# Fitting a nanobody to a YCII-related domain

How can a few protein loops hold a surface that mixes oily side chains with charged ones? Covering hydrocarbon releases water, but covering a polar group is costly unless it finds a new partner. That was the problem posed by this YCII-related domain-containing protein, where aromatic and aliphatic residues lay among glutamate, lysine and asparagine.

Target sequence: MKYVLYYQSAPDVLEKAPIHGPAHRAYWREFLKNGSLLMIGPFANPEEGAMGIFTTREAAEAFAKEDPFVLNGVVTNWLVREWCECVIPE

Starting nanobody: QVQLVESGGGLVQAGGSLRLSCAASGSTISSYSAGWYRQAPGKQREVVATSSSLGFLYYADSVKGRFTISRDNDKNTVDLQMNNLKPEDTADYYCRAVVTKDRRKADEYWGQGTQVTVSS

Backbone model:
């Protein structure tokens, strides 16, 4: 069981993301270090949003609440979904 | 609902130090992401340092190793110790507190600012 955080990008994400990118990267690196964040990145078209994969719901929600991208309006909404990951057979 | 008042700005020679203090009232700062921003004349406001409510710290590259942000939840303050000041640090410095109440908006509060001037 993993927990997927989805972000909805602001209309001006391409202008705002470079400004707040350094703080955002420093922020998710801390969650990588403590092991609660597994993977993170924008979709290929950043205007479509981004996602991150977490080990617990609590970590995903705590991450979103103080992410510089949320606090500075780079993204306008977020939600967490429970993901029942499967092993792909050989 | 939060009021922020900065203090500690002034004129200092290059290489000197200043300590800025941000006193919060109306609510506790402990539940907010709090930080210091600056704006030099003719430039956009930029982040200097932030402290998350969970204790995560961020420093802009231009101040890392020279500035230290700290919280005192008992005094309801967020301070910025500025060492080895450079003329490039000259700006108006602003305290910010921000909290996300729901998924779609954050409550944001700013102080009035305090001027720091670093002479060569």
């Amino acid at each position: 069981m993993k927990y997927v955080l989805y972000y909805q990008s602001a209309p001006d994400v391409l202008e705002k993301a470079p400004i707040h990118g350094p703080a955002h990267r420093a922020y998710w690196r801390e969650f990588l270090k403590n092991g609660s964040l597994l993977m993170i990145g924008p979709f290929a078209n950043p205007e479509e949003g981004a996602m991150g994969i977490f080990t617990t719901r609590e970590a995903a929600e705590a991450f979103a609440k103080e992410d510089p991208f949320v606090l500075n309006g780079v993204v306008t909404n977020w939600l967490v979904r429970e993901w029942c990951e499967c092993v792909i057979p050989e | 609902q939060v009021q922020l008042v900065e203090s500690g700005g002034g004129l200092v020679q290059a290489g000197g130090s200043l300590r800025l203090s941000c006193a919060a009232s109306g609510s506790t700062i402990s539940s907010y992401s709090a930080g210091w921003y600056r704006q030099a004349p003719g430039k956009q406001r930029e982040v200097v340092a932030t402290s998350s409510s969970l204790g995560f710290l961020y420093y802009a590259d231009s101040v890392k190793g020279r500035f230290t942000i700290s919280r005192d939840n008992d005094k309801n303050t967020v301070d910025l110790q500025m060492n080895n000041l450079k003329p490039e640090d000259t700006a108006d410095y602003y305290c910010r507190a921000v909290v996300t109440k729901d998924r779609r908006k954050a409550d944001e509060y700013w102080g009035q600012g305090t001027q720091v001037t670093v002479s060569s």

All structures here were modeled, so every effect on binding is a prediction rather than a measurement. Residues are numbered sequentially along each chain, without antibody numbering. Each mutant was made from, and compared with, the template, meaning the best design so far. Replacements were always in the nanobody, in its loops CDR1, CDR2 and CDR3.

## 1. Phe56→Met

Phe56, in CDR2, rested against the target's helical Tyr27, Glu30 and Phe31. With methionine, predicted affinity was essentially unchanged, and the template stayed. The new side chain reached the same residues, suggesting that a flexible hydrophobe could stand in for the ring.

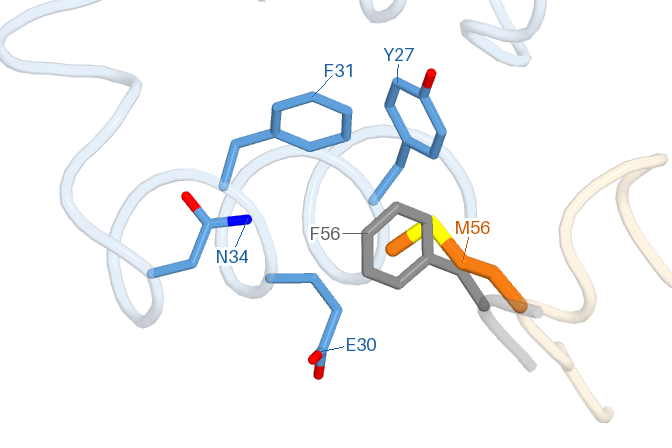
Phe56→Met near target Tyr27, Glu30, Phe31 and Asn34, with the old side chain gray, the new one orange and target residues blue. Here and below, any dashes link polar atoms that lie close in one sampled model; a bond that most other predictions lack is treated as absent in the text.

## 2. Phe56→Leu + Tyr58→Asp + Arg103→Trp

Beside the Phe56 patch, Tyr58 covered target Pro22, Ala23 and Ala26, while Arg103, in CDR3, lay against target Trp78. Predicted affinity decreased, and the mutant was dropped. No reliable binding arrangement emerged. A carboxylate facing nonpolar residues was a plausible liability, though not one tested alone.

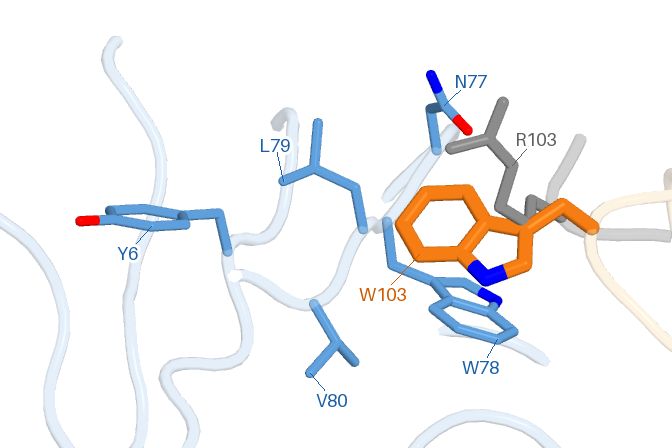
Arg103→Trp, overlaid on the earlier pose, near target Asn77, Trp78 and Leu79.

## 3. Thr100→Trp + Arg103→Leu + Arg104→Gln

In CDR3, Thr100 touched target Lys65 and hydrogen-bonded to its backbone; Arg103 and Arg104 met target Trp78 and Asn77, respectively. The combination was predicted to impair binding and was discarded. Its placement was uncertain, leaving added bulk and lost positive charge as possible causes.

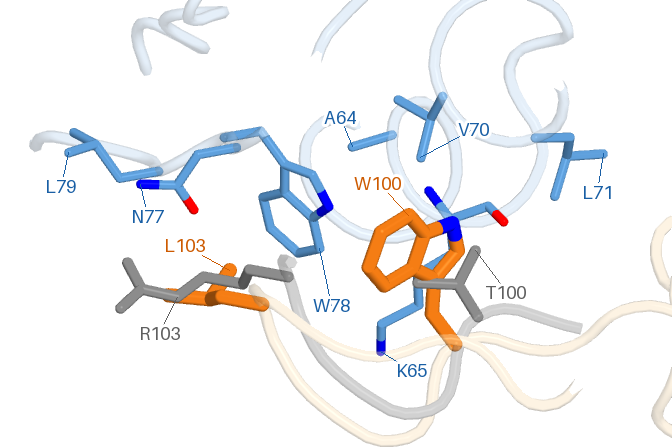
Thr100→Trp and Arg103→Leu near target Lys65, Val70, Leu71 and Trp78.

## 4. Tyr58→Trp

Tyr58 lay over the target's Pro22, Ala23 and Ala26. Tryptophan decreased predicted affinity, so tyrosine remained. The model could not settle on a complex; perhaps the larger indole fitted poorly against these small helical residues.

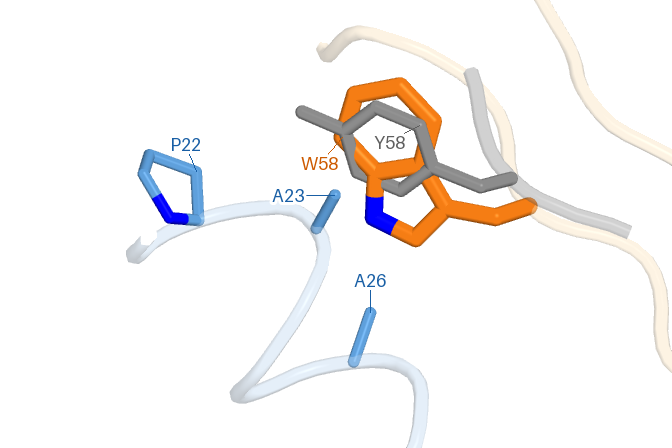
Tyr58→Trp beside target Pro22, Ala23 and Ala26.

## 5. Ser33→Ala + Ser52→Thr + Val98→Ala

Ser33 of CDR1 contacted target Glu66, Ser52 of CDR2 only grazed it, and Val98 of CDR3 touched target Leu71. Predicted affinity increased, and this mutant became the template.

Ala33 kept its contact and added a backbone hydrogen bond to Glu66, Thr52 reached target Tyr27, and Ala98 still met Leu71. Elsewhere in the nanobody, Val99 gained contact with target Lys65, Thr100 formed a backbone-to-backbone hydrogen bond with it, and Ala106 met Leu71. The loops seemed to seat more closely, although no single replacement could be credited.

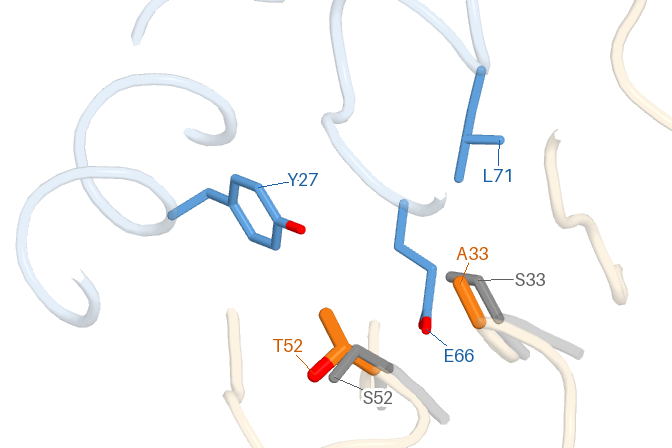
Ser33→Ala and Ser52→Thr with target Tyr27, Glu66 and Leu71.

## 6. Ala106→Ile

Ala106, in CDR3, now touched target Leu71. Isoleucine was predicted to improve binding and was carried forward. Its partner was still Leu71, but the larger branched side chain probably buried more of that nonpolar surface.

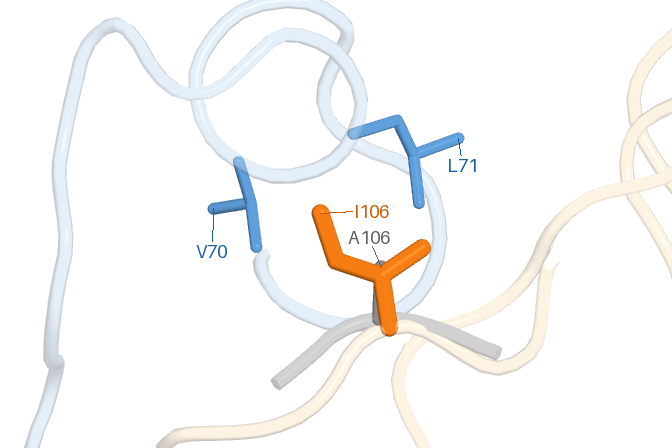
Ala106→Ile beside target Val70 and Leu71.

## 7. Ala33→Met + Phe56→Trp + Ala98→Tyr

Ala33 sat against target Glu66, Phe56 against the patch around target Tyr27, and Ala98 against target Leu71. Predicted affinity decreased sharply, and the template stood. No credible complex was obtained. Each replacement added volume, so crowding was a reasonable guess.

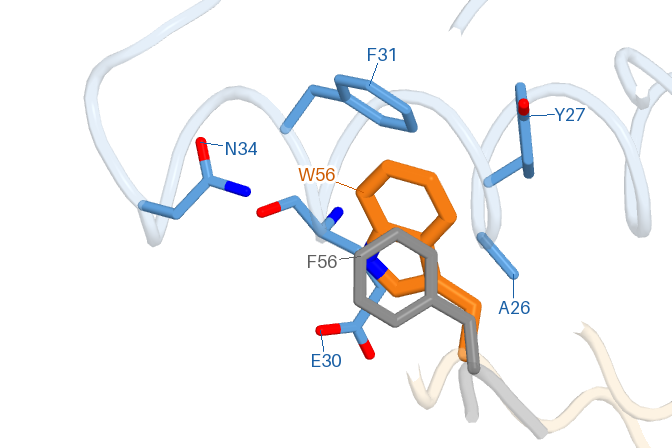
Phe56→Trp, overlaid on the earlier pose, near target Tyr27, Glu30 and Phe31.

## 8. Ser53→Ala + Arg103→Met + Arg104→Tyr

Ser53, in CDR2, hydrogen-bonded to target Glu66 through both backbone and hydroxyl. Arg103 now lay along the target's strand residues Trp78 and Leu79, with Arg104 against Asn77. These replacements were predicted to impair binding severely and were not kept. The pose was unresolved, and losing the hydroxyl, the charges or both might have mattered.

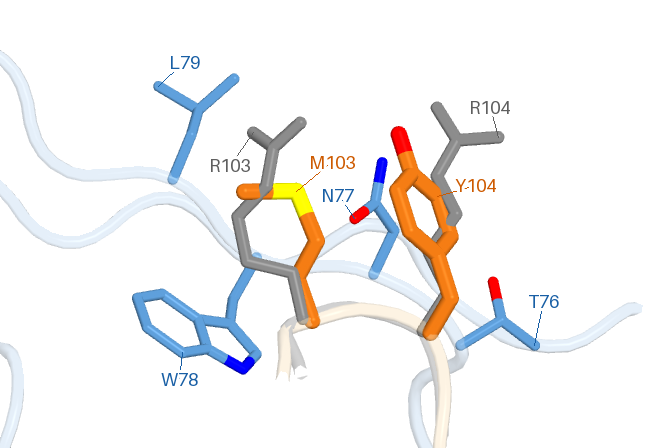
Arg103→Met and Arg104→Tyr near target Thr76, Asn77, Trp78 and Leu79.

## 9. Ser53→Asp + Phe56→Tyr + Tyr58→Lys

Here CDR2 changed at the serine bonded to target Glu66 and at the rings covering the target helix around Ala26 and Tyr27. A large decrease in predicted affinity ruled the mutant out. Without a trustworthy pose, repulsion between Asp53 and Glu66 remained only one candidate explanation.

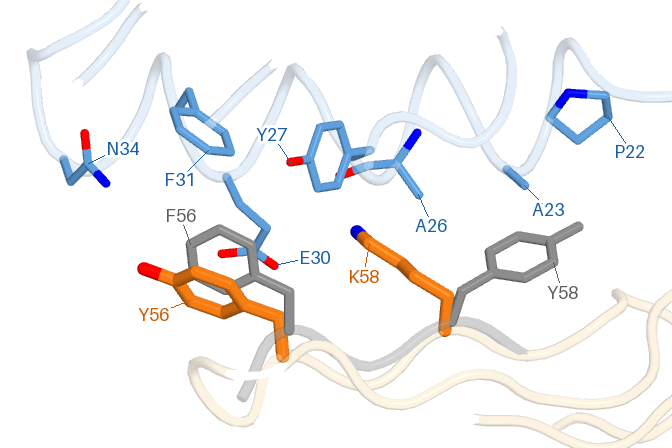
Phe56→Tyr and Tyr58→Lys, overlaid on the earlier pose, near target Pro22, Ala26, Tyr27 and Phe31.

## 10. Arg103→Lys

Arg103 leaned on target Trp78 and Leu79. Lysine left predicted affinity about level, and arginine was retained. Contact with Trp78 survived while that with Leu79 did not, suggesting that either long, cationic side chain could serve beside the indole.

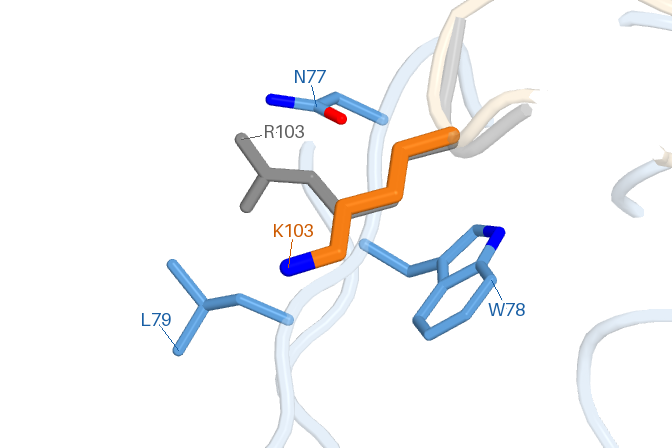
Arg103→Lys beside target Asn77, Trp78 and Leu79.

## 11. Ser53→Ala

The hydroxyl and backbone of Ser53 both engaged target Glu66. On its own, alanine was predicted to impair binding, and serine stayed.

The backbone bond survived, but the side-chain bond was gone. Nanobody Ala33 lost hold of Glu66, and Thr52 moved from target Tyr27 to Glu66. A new backbone bond from nanobody Leu54 to Glu66, and contact between Phe56 and target Ala26, apparently could not compensate. The hydroxyl probably helped organize the loops around the glutamate.

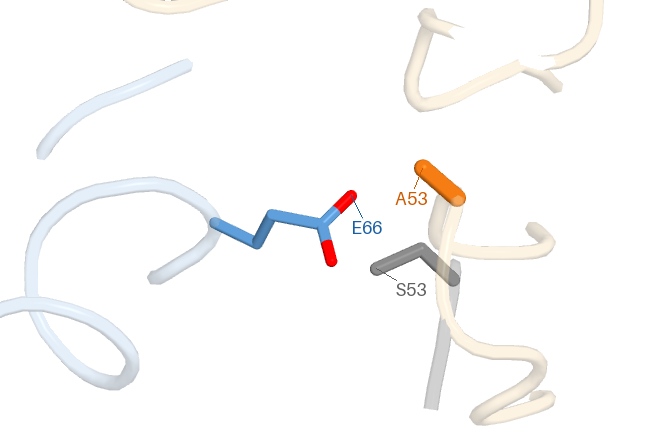
Ser53→Ala beside target Glu66.

## 12. Ser53→Tyr + Val99→Ala + Thr100→Leu

Ser53 held target Glu66, and Val99 touched target Lys65. Thr100 shared a backbone bond with Lys65 and contacted both it and target Val70. Predicted affinity decreased greatly, so the template was unchanged. No dependable structure resulted. Tyrosine's distant hydroxyl was unlikely to substitute for serine's, but the other replacements could also have contributed.

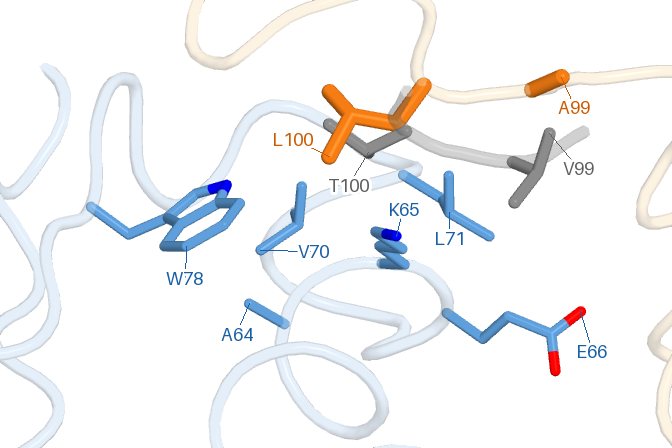
Thr100→Leu and Val99→Ala near target Lys65, Glu66 and Val70.

## 13. Arg96→Gly

Arg96, at the base of CDR3, lay against target Leu71 and hydrogen-bonded to its backbone and to target Asn72. Glycine was predicted to impair binding strongly and was rejected.

Gly96 made no lasting contact with the target. Nanobody Thr100 gained a hydrogen bond to the backbone of target Lys65, and Ile106 reached target Val70, but these seemed poor compensation for the arginine's reach and hydrogen-bond donors. Glycine may also have loosened the loop.

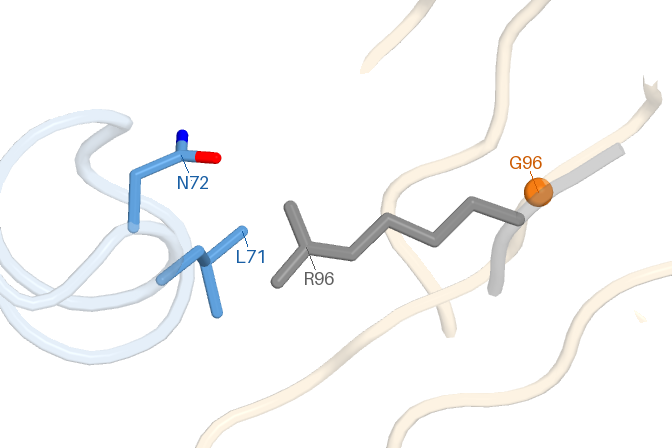
Arg96→Gly beside target Leu71 and Asn72.

## 14. Tyr32→Gly + Thr52→Pro + Ser53→Lys

Tyr32, in CDR1, brushed target Glu66, Thr52 touched target Tyr27, and Ser53 bonded to Glu66. Predicted affinity decreased steeply, and the mutant was set aside. Its binding mode was undetermined. Although lysine offered a complementary charge, it lacked serine's short hydroxyl, and glycine and proline might have reshaped the loops.

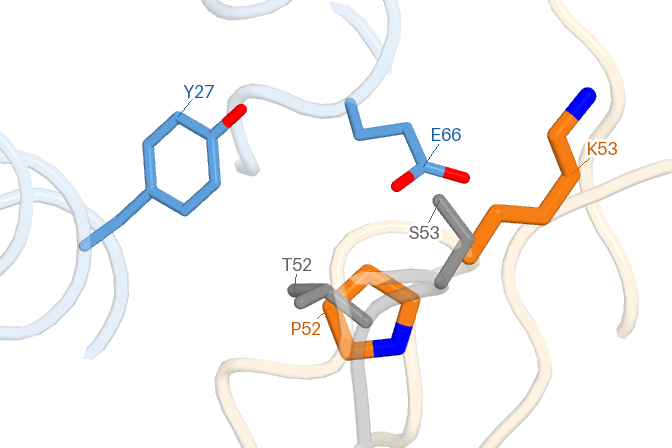
Ser53→Lys and Thr52→Pro near target Tyr27 and Glu66.

## 15. Phe56→Tyr + Tyr58→Ser + Arg103→Phe

Phe56 and Tyr58 covered the target helix from Pro22 to Phe31, while Arg103 met target Trp78 and Leu79. This set was predicted to impair binding substantially and went no further. The model gave no convincing placement. Serine may have left the helix uncovered, but the individual effects could not be separated.

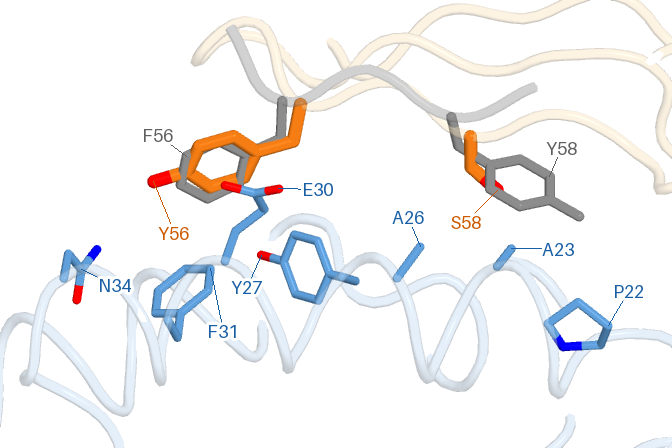
Phe56→Tyr and Tyr58→Ser near target Pro22, Ala23, Ala26, Tyr27 and Phe31.

## 16. Thr52→Gly

Thr52 rested on target Tyr27. Predicted affinity held roughly steady with glycine, and the template kept threonine.

Gly52 merely skimmed target Glu66. Nanobody Phe56 traded target Phe31 for Ala26, Ala33 lost its bond to Glu66, and Arg96 stopped packing against target Leu71. Meanwhile, Thr100 gained a bond to the backbone of target Lys65, and Ile106 reached target Val70. Gains and losses apparently balanced.

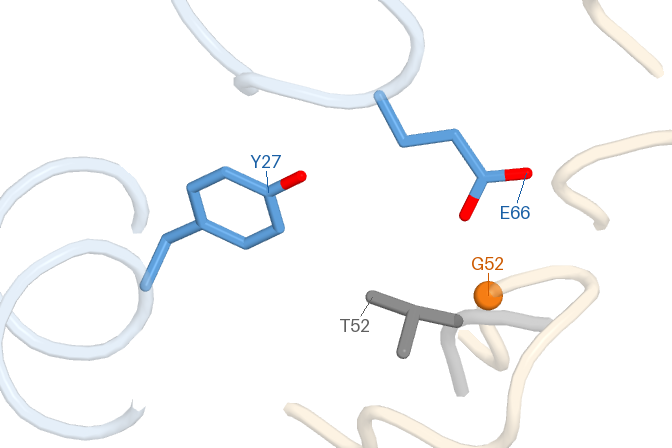
Thr52→Gly near target Tyr27 and Glu66.

## 17. Thr100→Ala

Thr100 touched target Lys65 and Val70, with a backbone-to-backbone hydrogen bond to Lys65. With alanine, predicted affinity increased, making this the new template. Ala100 preserved the bond and the Lys65 contact but no longer reached Val70. The contacts did not explain the gain, though a smaller side chain may have eased the fit.

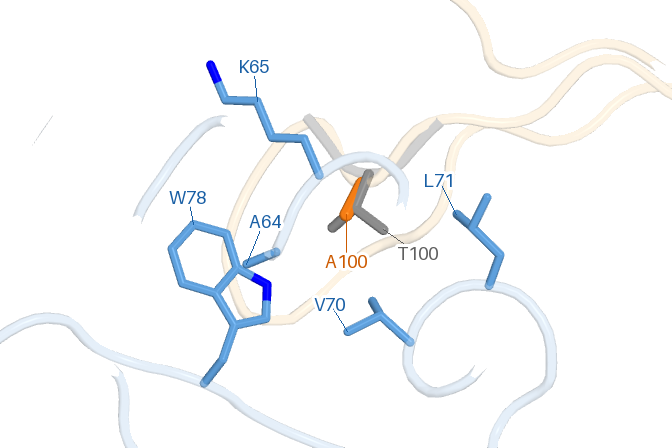
Thr100→Ala near target Ala64, Lys65, Val70 and Leu71.

## What the predictions favored

The best design carried Ser33→Ala + Ser52→Thr + Val98→Ala + Thr100→Ala + Ala106→Ile. Its interface was modeled with confidence, and its predicted affinity was far above that of the starting nanobody.

Final nanobody: QVQLVESGGGLVQAGGSLRLSCAASGSTISSYAAGWYRQAPGKQREVVATSTSLGFLYYADSVKGRFTISRDNDKNTVDLQMNNLKPEDTADYYCRAAVAKDRRKIDEYWGQGTQVTVSS

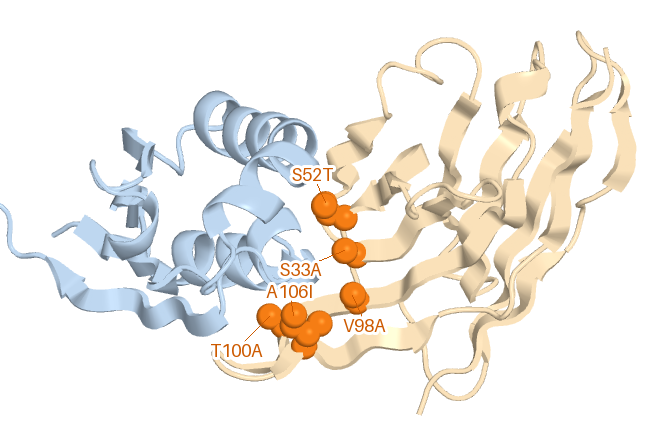
The final complex, with the target pale blue, the nanobody pale orange and side chains that differ from the start as orange spheres.

The predictions favored specific polar partners flanked by well-sized hydrophobes. Target Glu66 was best served by the short hydroxyl of nanobody Ser53, supported by backbone bonds from Ser53 and Ala33. Target Leu71 and Asn72 called for the long, hydrogen-bonding Arg96, with Ile106 covering Leu71. Beside target Lys65, the backbone of nanobody residue 100 supplied the hydrogen bond, and alanine was preferred to threonine.

Along the target helix bearing Tyr27, nanobody position 56 accepted phenylalanine or methionine, while position 58 favored tyrosine over tryptophan. Position 52 tolerated threonine or glycine, and position 103 took arginine or lysine against target Trp78.

The clearest things to avoid were removing the side chain of Arg96 or the hydroxyl of Ser53, and enlarging Tyr58 to tryptophan. Bulk at positions 33, 98 and 100, and loss of positive charge at 103 and 104, also accompanied weaker predicted binding, but only in combinations, so those cautions were less certain.